Interviewer: The starting design is a nanobody against an anti-sigma factor antagonist from Actinomycetes.

Target: MPVVVIGGEIDTSNDAEISRVIGAQLEPRMPLVVVDLRKVRFLGSAGVRLLLENHLLARSVGTTFIVVADHRVVLRPLEITGLDHIVELHSGFPELVDHSSP

Starting design: QVQLQESGGGLVQAGGSLRLSCTYSGQTSNLLRLGWFRQAPGKERETVATIIVMAGYTQYADAVKGRFTISRDNAKDTVYLEMNSLKPEDTAVYYCASASFDNIEEEDYNWGQGTQVTVSS

The two are predicted to dock like this:
Amino acid sequence: MPVVVIGGEIDTSNDAEISRVIGAQLEPRMPLVVVDLRKVRFLGSAGVRLLLENHLLARSVGTTFIVVADHRVVLRPLEITGLDHIVELHSGFPELVDHSSP
Amino acid sequence: QVQLQESGGGLVQAGGSLRLSCTYSGQTSNLLRLGWFRQAPGKERETVATIIVMAGYTQYADAVKGRFTISRDNAKDTVYLEMNSLKPEDTAVYYCASASFDNIEEEDYNWGQGTQVTVSS
Repeated sequence: MPVVVIGGEIDTSNDAEISRVIGAQLEPRMPLVVVDLRKVRFLGSAGVRLLLENHLLARSVGTTFIVVADHRVVLRPLEITGLDHIVELHSGFPELVDHSSP
Repeated sequence: QVQLQESGGGLVQAGGSLRLSCTYSGQTSNLLRLGWFRQAPGKERETVATIIVMAGYTQYADAVKGRFTISRDNAKDTVYLEMNSLKPEDTAVYYCASASFDNIEEEDYNWGQGTQVTVSS
């Protein structure tokens, strides 16, 4: 199960590289990809865009795309944009592993 | 910047239908979300329907679910609100608005001028 762990700030200085890393996990059509944002301290507009774009890419290739987040820094931008209704969000790994295991 | 222009408002009897249009133009490459909002006299502005542009995901206020439909014609840079089974409580000024990825807070949206919808009993 690929897990991409991201920390610090997500903005225009690193969004392209983050997208490439997530995209590399989606290209082989993995059944599940997890992006762990619990160490993220800032989610800028570039971060919101890359999460939406990678969600759509995952849907197009049949991969389940899950975001792990438990802080307002990530959750608030997703809530006010409505992306919390589109992107599958979990607060931690124990629940995610139990849910995602075949 | 995105500019928005509403049209299609008017007077209609209860049970009737109306279609609002909103043409948007300008800097549209960073467009995240389009929506219809309404404000009745003496009330706060409320969300009616929204669409997340890239995903085609729509949301509706409970009061309009099943009666109103938001849609977008990409070729015409136009978003629509189809309003059916109209009720007097739908009477309001209807606003079109857009959010970009850089302006996700409602107070920073780009807003149209509004179009009046009046539903008579």

How does it sit?

Designer: All three CDR loops meet a mostly helical surface. Numbered sequentially along each chain, the binder's Phe101 and Met54 cover the patch around target Leu52, its Leu32 and Ile104 meet target Thr81, and its Ile52 and Tyr57 rest on target Ile86. Every structure and outcome here is a prediction, with nothing measured experimentally.

Interviewer: What happens on changing the binder's tyrosine 109 to histidine?

Designer: This CDR3 tyrosine has no stable contact with the target, yet the mutation is predicted to weaken binding. Histidine makes none either. Contacts shift elsewhere, with Phe101 leaving target Leu52, but they offer no clear explanation.

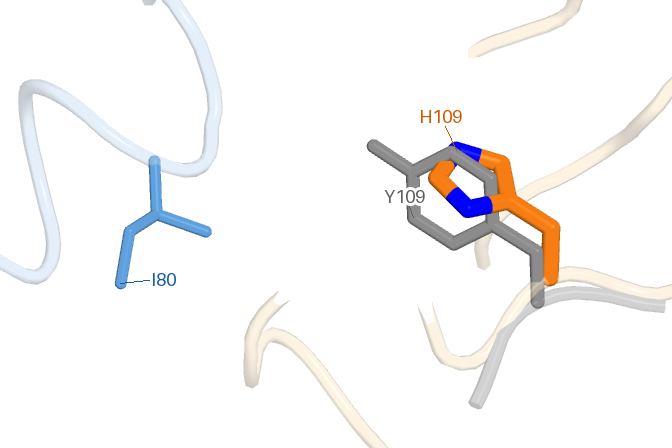
Tyrosine 109 to histidine near target Ile80, with the old side chain gray, the new one orange and target residues blue. The close-ups each come from a single predicted structure, whose polar contacts are dashed; the text counts only contacts that most of the models share.

Interviewer: And glutamine 59 to leucine, in CDR2?

Designer: The glutamine lies against target His85 and hydrogen-bonds to it. The mutant is inferior by the score. Leucine still touches His85, but its hydrocarbon side chain cannot make the hydrogen bond, which may be the cost.

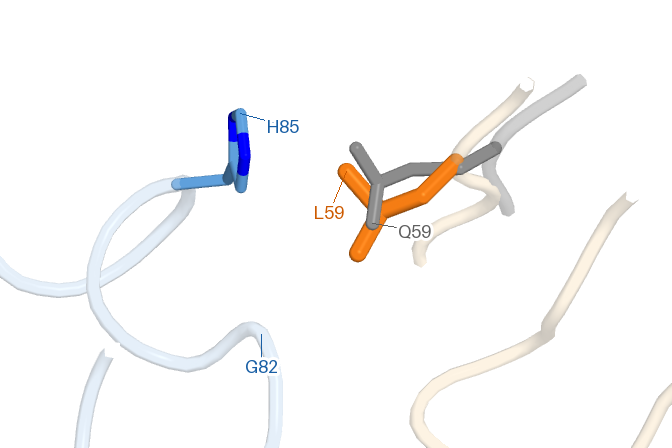
Glutamine 59 to leucine, with target Gly82 and His85.

Interviewer: What about tyrosine 57 to glutamate?

Designer: This CDR2 ring leans on target His85 and Ile86. The mutation is predicted to impair binding. Glutamate keeps only Ile86, so it seems to give up packing without finding a partner for its charge.

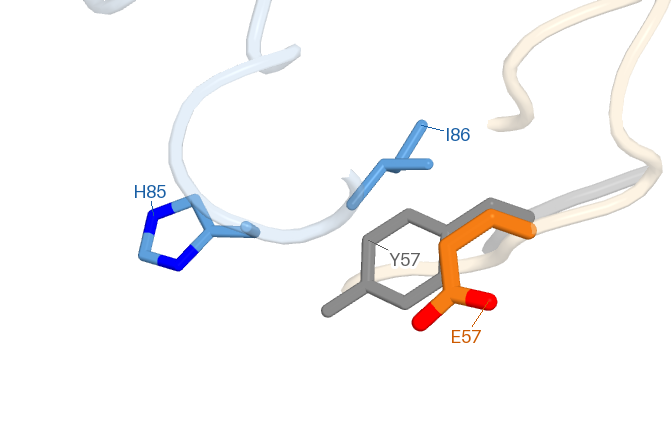
Tyrosine 57 to glutamate, beside target His85 and Ile86.

Interviewer: How does phenylalanine 101 to leucine fare?

Designer: From CDR3, the ring covers target Val48, Arg49 and Leu52. Leucine is predicted to weaken binding greatly, and the nanobody can no longer be placed reliably. Being hydrophobic is apparently not enough; this stretch of helix may need the ring's broad, flat face.

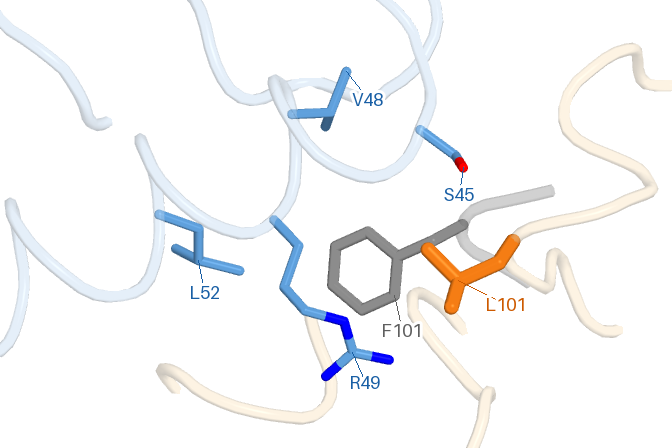
Phenylalanine 101 to leucine, overlaid on the earlier pose, with target Ser45, Val48, Arg49 and Leu52.

Interviewer: Take serine 100 to threonine together with aspartate 102 to glutamate.

Designer: Both are in CDR3, where Ser100 has no lasting contact and Asp102 hydrogen-bonds to target Ser45. The pair is predicted to improve binding, and this mutant becomes the working design. Thr100 still has no partner, and Glu102 keeps the bond. Its longer side chain might reach more comfortably, but neither mutation can be credited alone.

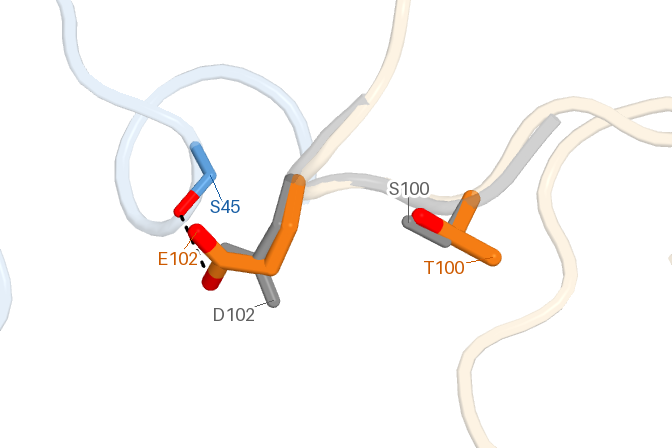
Aspartate 102 to glutamate and serine 100 to threonine, with target Ser45.

Interviewer: From there, alanine 55 to tyrosine with phenylalanine 101 to alanine?

Designer: Ala55, in CDR2, grazes target Leu52, Leu56, Arg59 and Ile86, while Phe101 holds its helical patch. By the score, the mutant is far inferior, and it has no dependable placement. Removing the ring is a likely cause, though a bulky tyrosine could also crowd the interface.

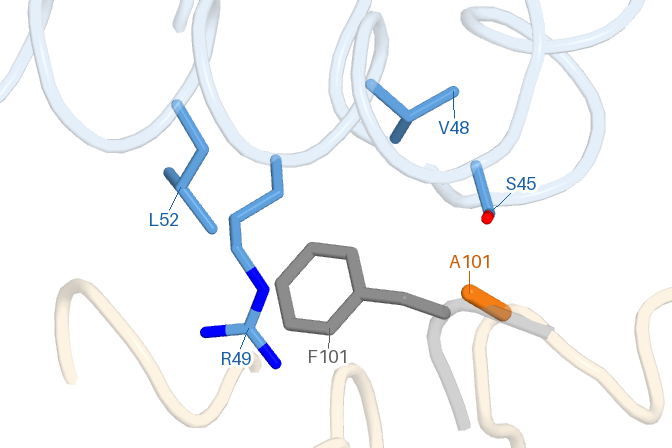
Phenylalanine 101 to alanine, overlaid on the earlier pose, with target Ser45, Val48, Arg49 and Leu52.

Interviewer: What of serine 29 to proline, leucine 32 to aspartate and phenylalanine 101 to methionine?

Designer: In CDR1, Ser29 brushes target Arg49, which Phe101 also touches, and Leu32 rests on target Thr81. Together the mutations are predicted to impair binding severely, leaving the pose uncertain. Flexible methionine may replace the ring poorly, and aspartate puts a charge where a hydrocarbon packed.

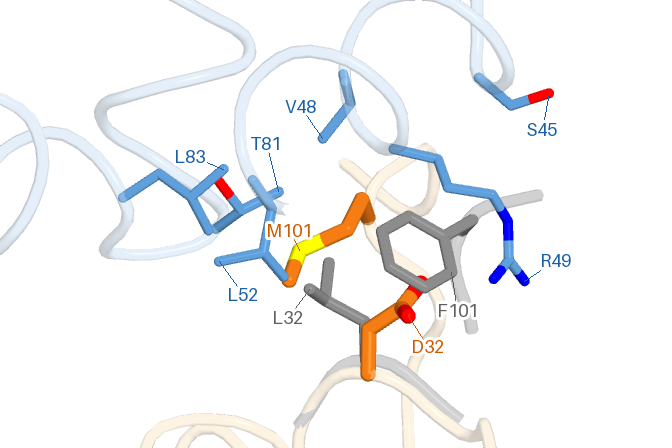
Phenylalanine 101 to methionine and leucine 32 to aspartate on the earlier pose, with target Ser45, Val48, Arg49, Leu52, Thr81 and Leu83.

Interviewer: And phenylalanine 101 to proline, glutamate 102 to methionine and tyrosine 109 to phenylalanine?

Designer: Phe101 covers the target's Val48 patch, Glu102 bonds to its Ser45, and Tyr109 now skims its Ile80. This mutant is predicted to weaken binding sharply. No trustworthy arrangement emerges, plausibly because the ring and the neighboring hydrogen-bond acceptor disappear together.

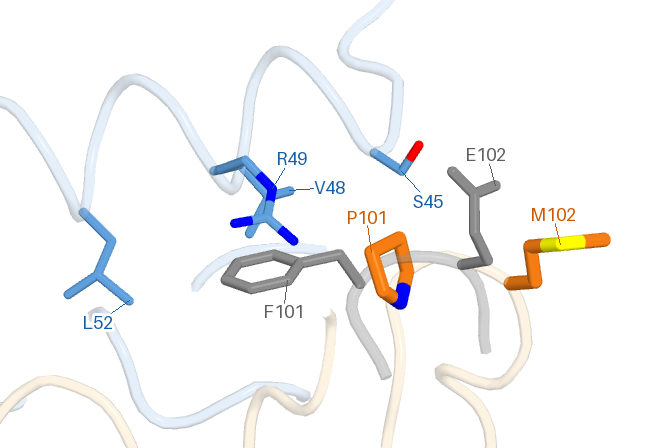
Phenylalanine 101 to proline and glutamate 102 to methionine on the earlier pose, with target Ser45, Val48, Arg49 and Leu52.

Interviewer: Consider asparagine 30 to glutamine, alanine 55 to serine and tyrosine 57 to phenylalanine.

Designer: Asn30, in CDR1, hydrogen-bonds to target Arg49. Ala55 lightly touches the area around target Leu56, and Tyr57 meets target His85 and Ile86. The result is far inferior by the score, with no reliable pose. Each change is chemically modest, and the contacts do not explain so large a loss.

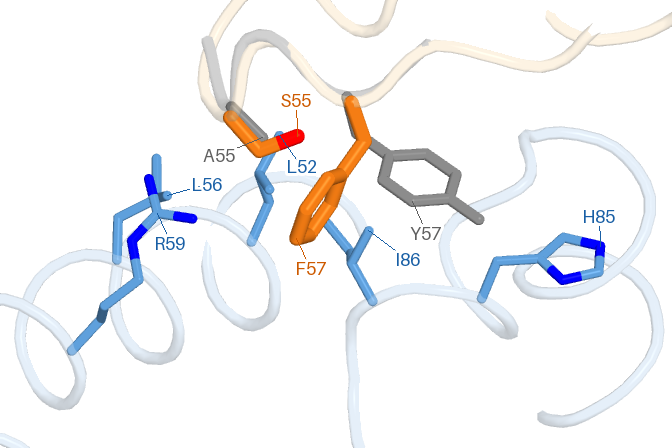
Tyrosine 57 to phenylalanine and alanine 55 to serine on the earlier pose, with target Leu52, Leu56, Arg59, His85 and Ile86.

Interviewer: What about asparagine 30 to lysine, isoleucine 52 to tyrosine and glutamate 105 to aspartate?

Designer: Asn30 bonds to target Arg49, CDR2's Ile52 sits on target Gly82, Leu83 and Ile86, and CDR3's Glu105 forms a salt bridge with target Arg76. The combination is predicted to impair binding greatly, and the nanobody sits differently. Tyr52 meets target Glu53, Leu56 and Leu57 and hydrogen-bonds to Ser60, Asp105 pairs with target Arg59, and Lys30 hardly reaches Arg49. Tyrosine may be too large for the original site, and arginine may repel lysine.

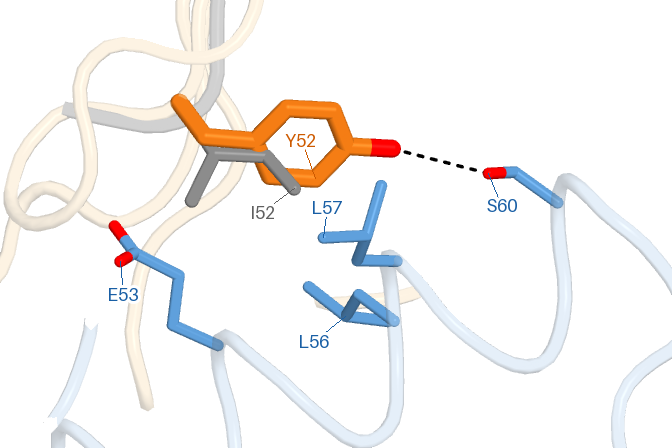
Isoleucine 52 to tyrosine, the old binder overlaid on the new pose, with target Glu53, Leu56, Leu57 and Ser60.

Interviewer: And arginine 33 to asparagine with methionine 54 to isoleucine?

Designer: CDR1's Arg33 hydrogen-bonds to the target backbone at Ile80 and touches Thr81. CDR2's Met54 spans target Leu52, Glu53 and Leu56. The pair is predicted to weaken binding drastically, and placement becomes uncertain. Asparagine may be too short to reach, and branched isoleucine may fit the helix poorly.

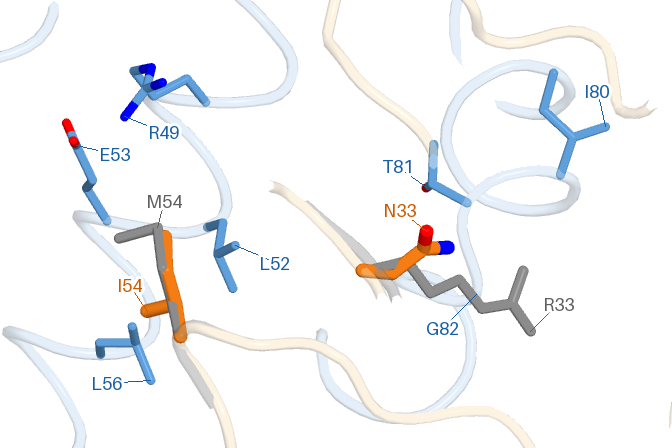
Methionine 54 to isoleucine and arginine 33 to asparagine on the earlier pose, with target residues including Leu52, Glu53, Leu56, Ile80 and Thr81.

Interviewer: How about asparagine 30 to arginine with isoleucine 104 to leucine?

Designer: Asn30 bonds to target Arg49, and CDR3's Ile104 lies on target Pro77, Ile80 and Thr81. The mutant is far inferior by the score and lacks a convincing pose. Repulsion between the arginines is plausible, though leucine's different branching could contribute.

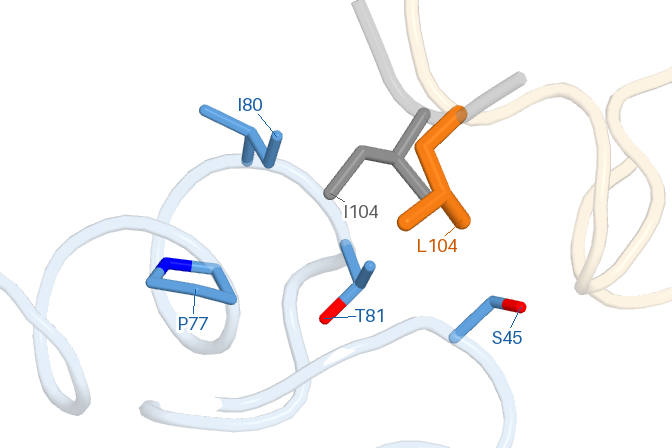
Isoleucine 104 to leucine, with target Ser45, Pro77, Ile80 and Thr81.

Interviewer: And asparagine 30 to glutamine with glutamate 105 to tryptophan?

Designer: The old residues engage target Arg49 and Arg76, respectively. Replacing them this way is predicted to impair binding heavily. Gln30 only grazes Arg49, Trp105 lies against target Arg76 and Ile80, and Glu102 loses its bond to target Ser45. The new packing apparently cannot make up for the lost polar contacts.

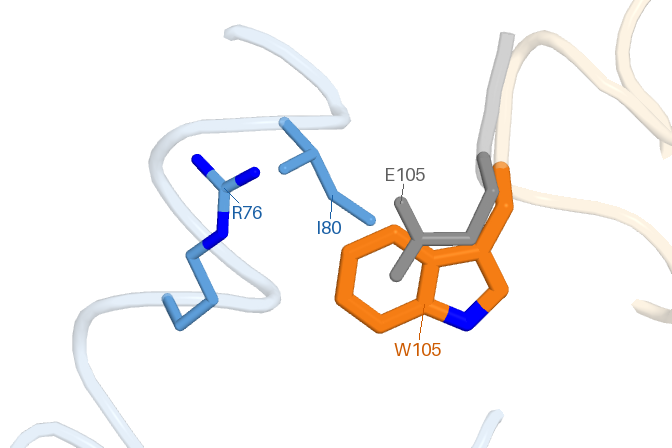
Glutamate 105 to tryptophan, with target Arg76 and Ile80.

Interviewer: What does tyrosine 57 to aspartate do?

Designer: It removes the ring resting on target His85 and Ile86. The mutation is predicted to strengthen binding and joins the working design. Asp57 keeps Ile86 and forms a salt bridge with target Arg59, while the binder's Ile52 trades target Gly82 for Leu52. Glutamate made no such bridge in the starting design, so the placement of the charge may be what counts.

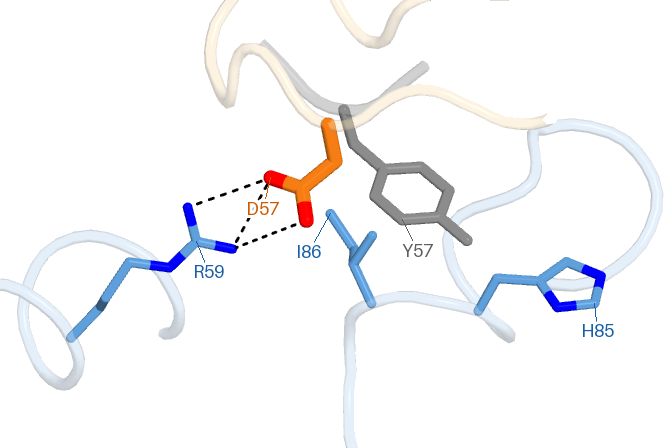
Tyrosine 57 to aspartate, with target Arg59, His85 and Ile86.

Interviewer: And isoleucine 104 to proline?

Designer: Ile104 touches target Pro77, Ile80 and Thr81. Predicted binding is essentially unchanged, so the working design keeps isoleucine. Proline retains Ile80 and Thr81 but loses Pro77. Among other shifts, the binder's Ser29 backbone bonds to target Arg49 while Glu102 releases target Ser45, so gains and losses may cancel.

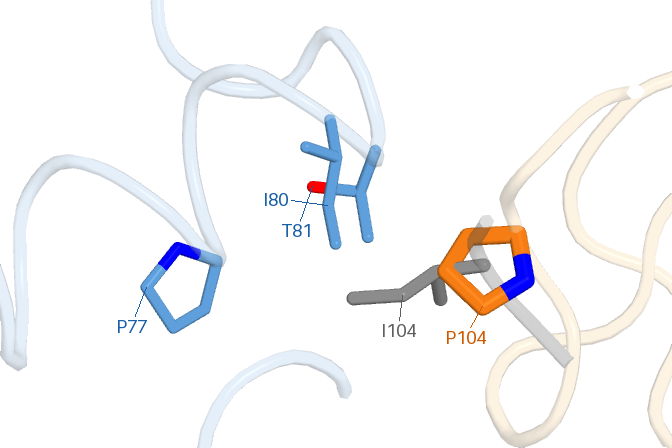
Isoleucine 104 to proline, with target Pro77, Ile80 and Thr81.

Interviewer: What about asparagine 30 to aspartate, glycine 56 to aspartate and isoleucine 104 to proline?

Designer: Asn30 bonds to target Arg49, CDR2's Gly56 has no stable contact, and Ile104 sits as before. This mutant is superior by the score, and all three mutations are kept. Asp30 forms a salt bridge with Arg49, Asp56 finds no steady partner, and Pro104 touches target Ile80 and Thr81. Ser29 again bonds to Arg49, but Asp57 loses its bridge to target Arg59. Since proline alone changes little, the new charge pair is a plausible reason, though its effect cannot be separated from that of Asp56.

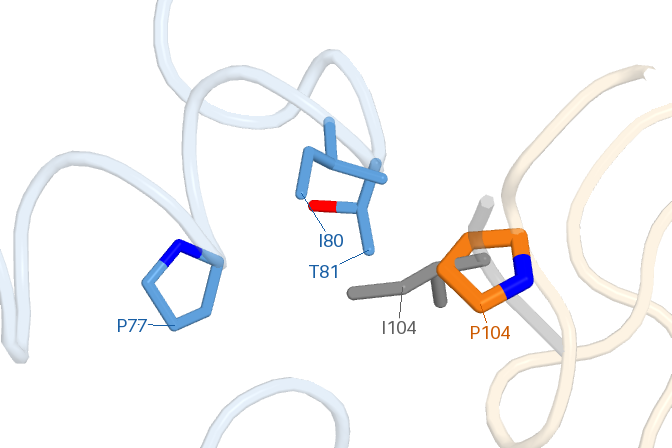
Isoleucine 104 to proline within the triple mutant, with target Pro77, Ile80 and Thr81.

Interviewer: Which design is best overall?

Designer: That one, which is far superior to the start by the score and has a confidently predicted interface. It carries Asp30, Asp56, Asp57, Thr100, Glu102 and Pro104.

Final design: QVQLQESGGGLVQAGGSLRLSCTYSGQTSDLLRLGWFRQAPGKERETVATIIVMADDTQYADAVKGRFTISRDNAKDTVYLEMNSLKPEDTAVYYCASATFENPEEEDYNWGQGTQVTVSS

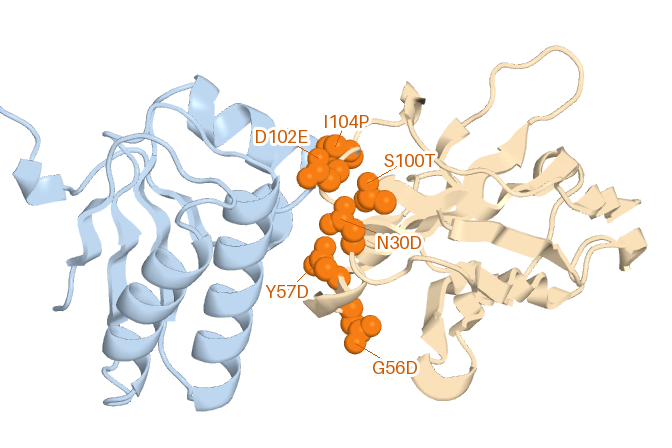
The whole final complex, with the target pale blue, the binder pale orange and side chains that differ from the start as orange spheres.

Interviewer: So what does this target want from a binder?

Designer: The predictions favor hydrophobic packing supported by acidic side chains. The clearest preference is phenylalanine at binder position 101, over target Val48, Arg49 and Leu52. The favored design also keeps Met54 on that helix and Ile52 on target Ile86. Around target Ile80 and Thr81, it uses Leu32, the long hydrogen-bond donor Arg33, and proline at 104, where isoleucine serves about equally. Among the acids, the predictions favor Asp30 facing target Arg49, Glu102 reaching target Ser45, and Asp57 beside target Ile86, though only Asp57 is supported by a single mutation.

They disfavor leucine at binder position 101 or 59, glutamate at 57 and histidine at 109. Combined mutations also argue, less certainly, against other replacements of Phe101, a longer or positive side chain at 30, a bulky ring at 52, and replacing Leu32, Arg33, Met54 or Glu105.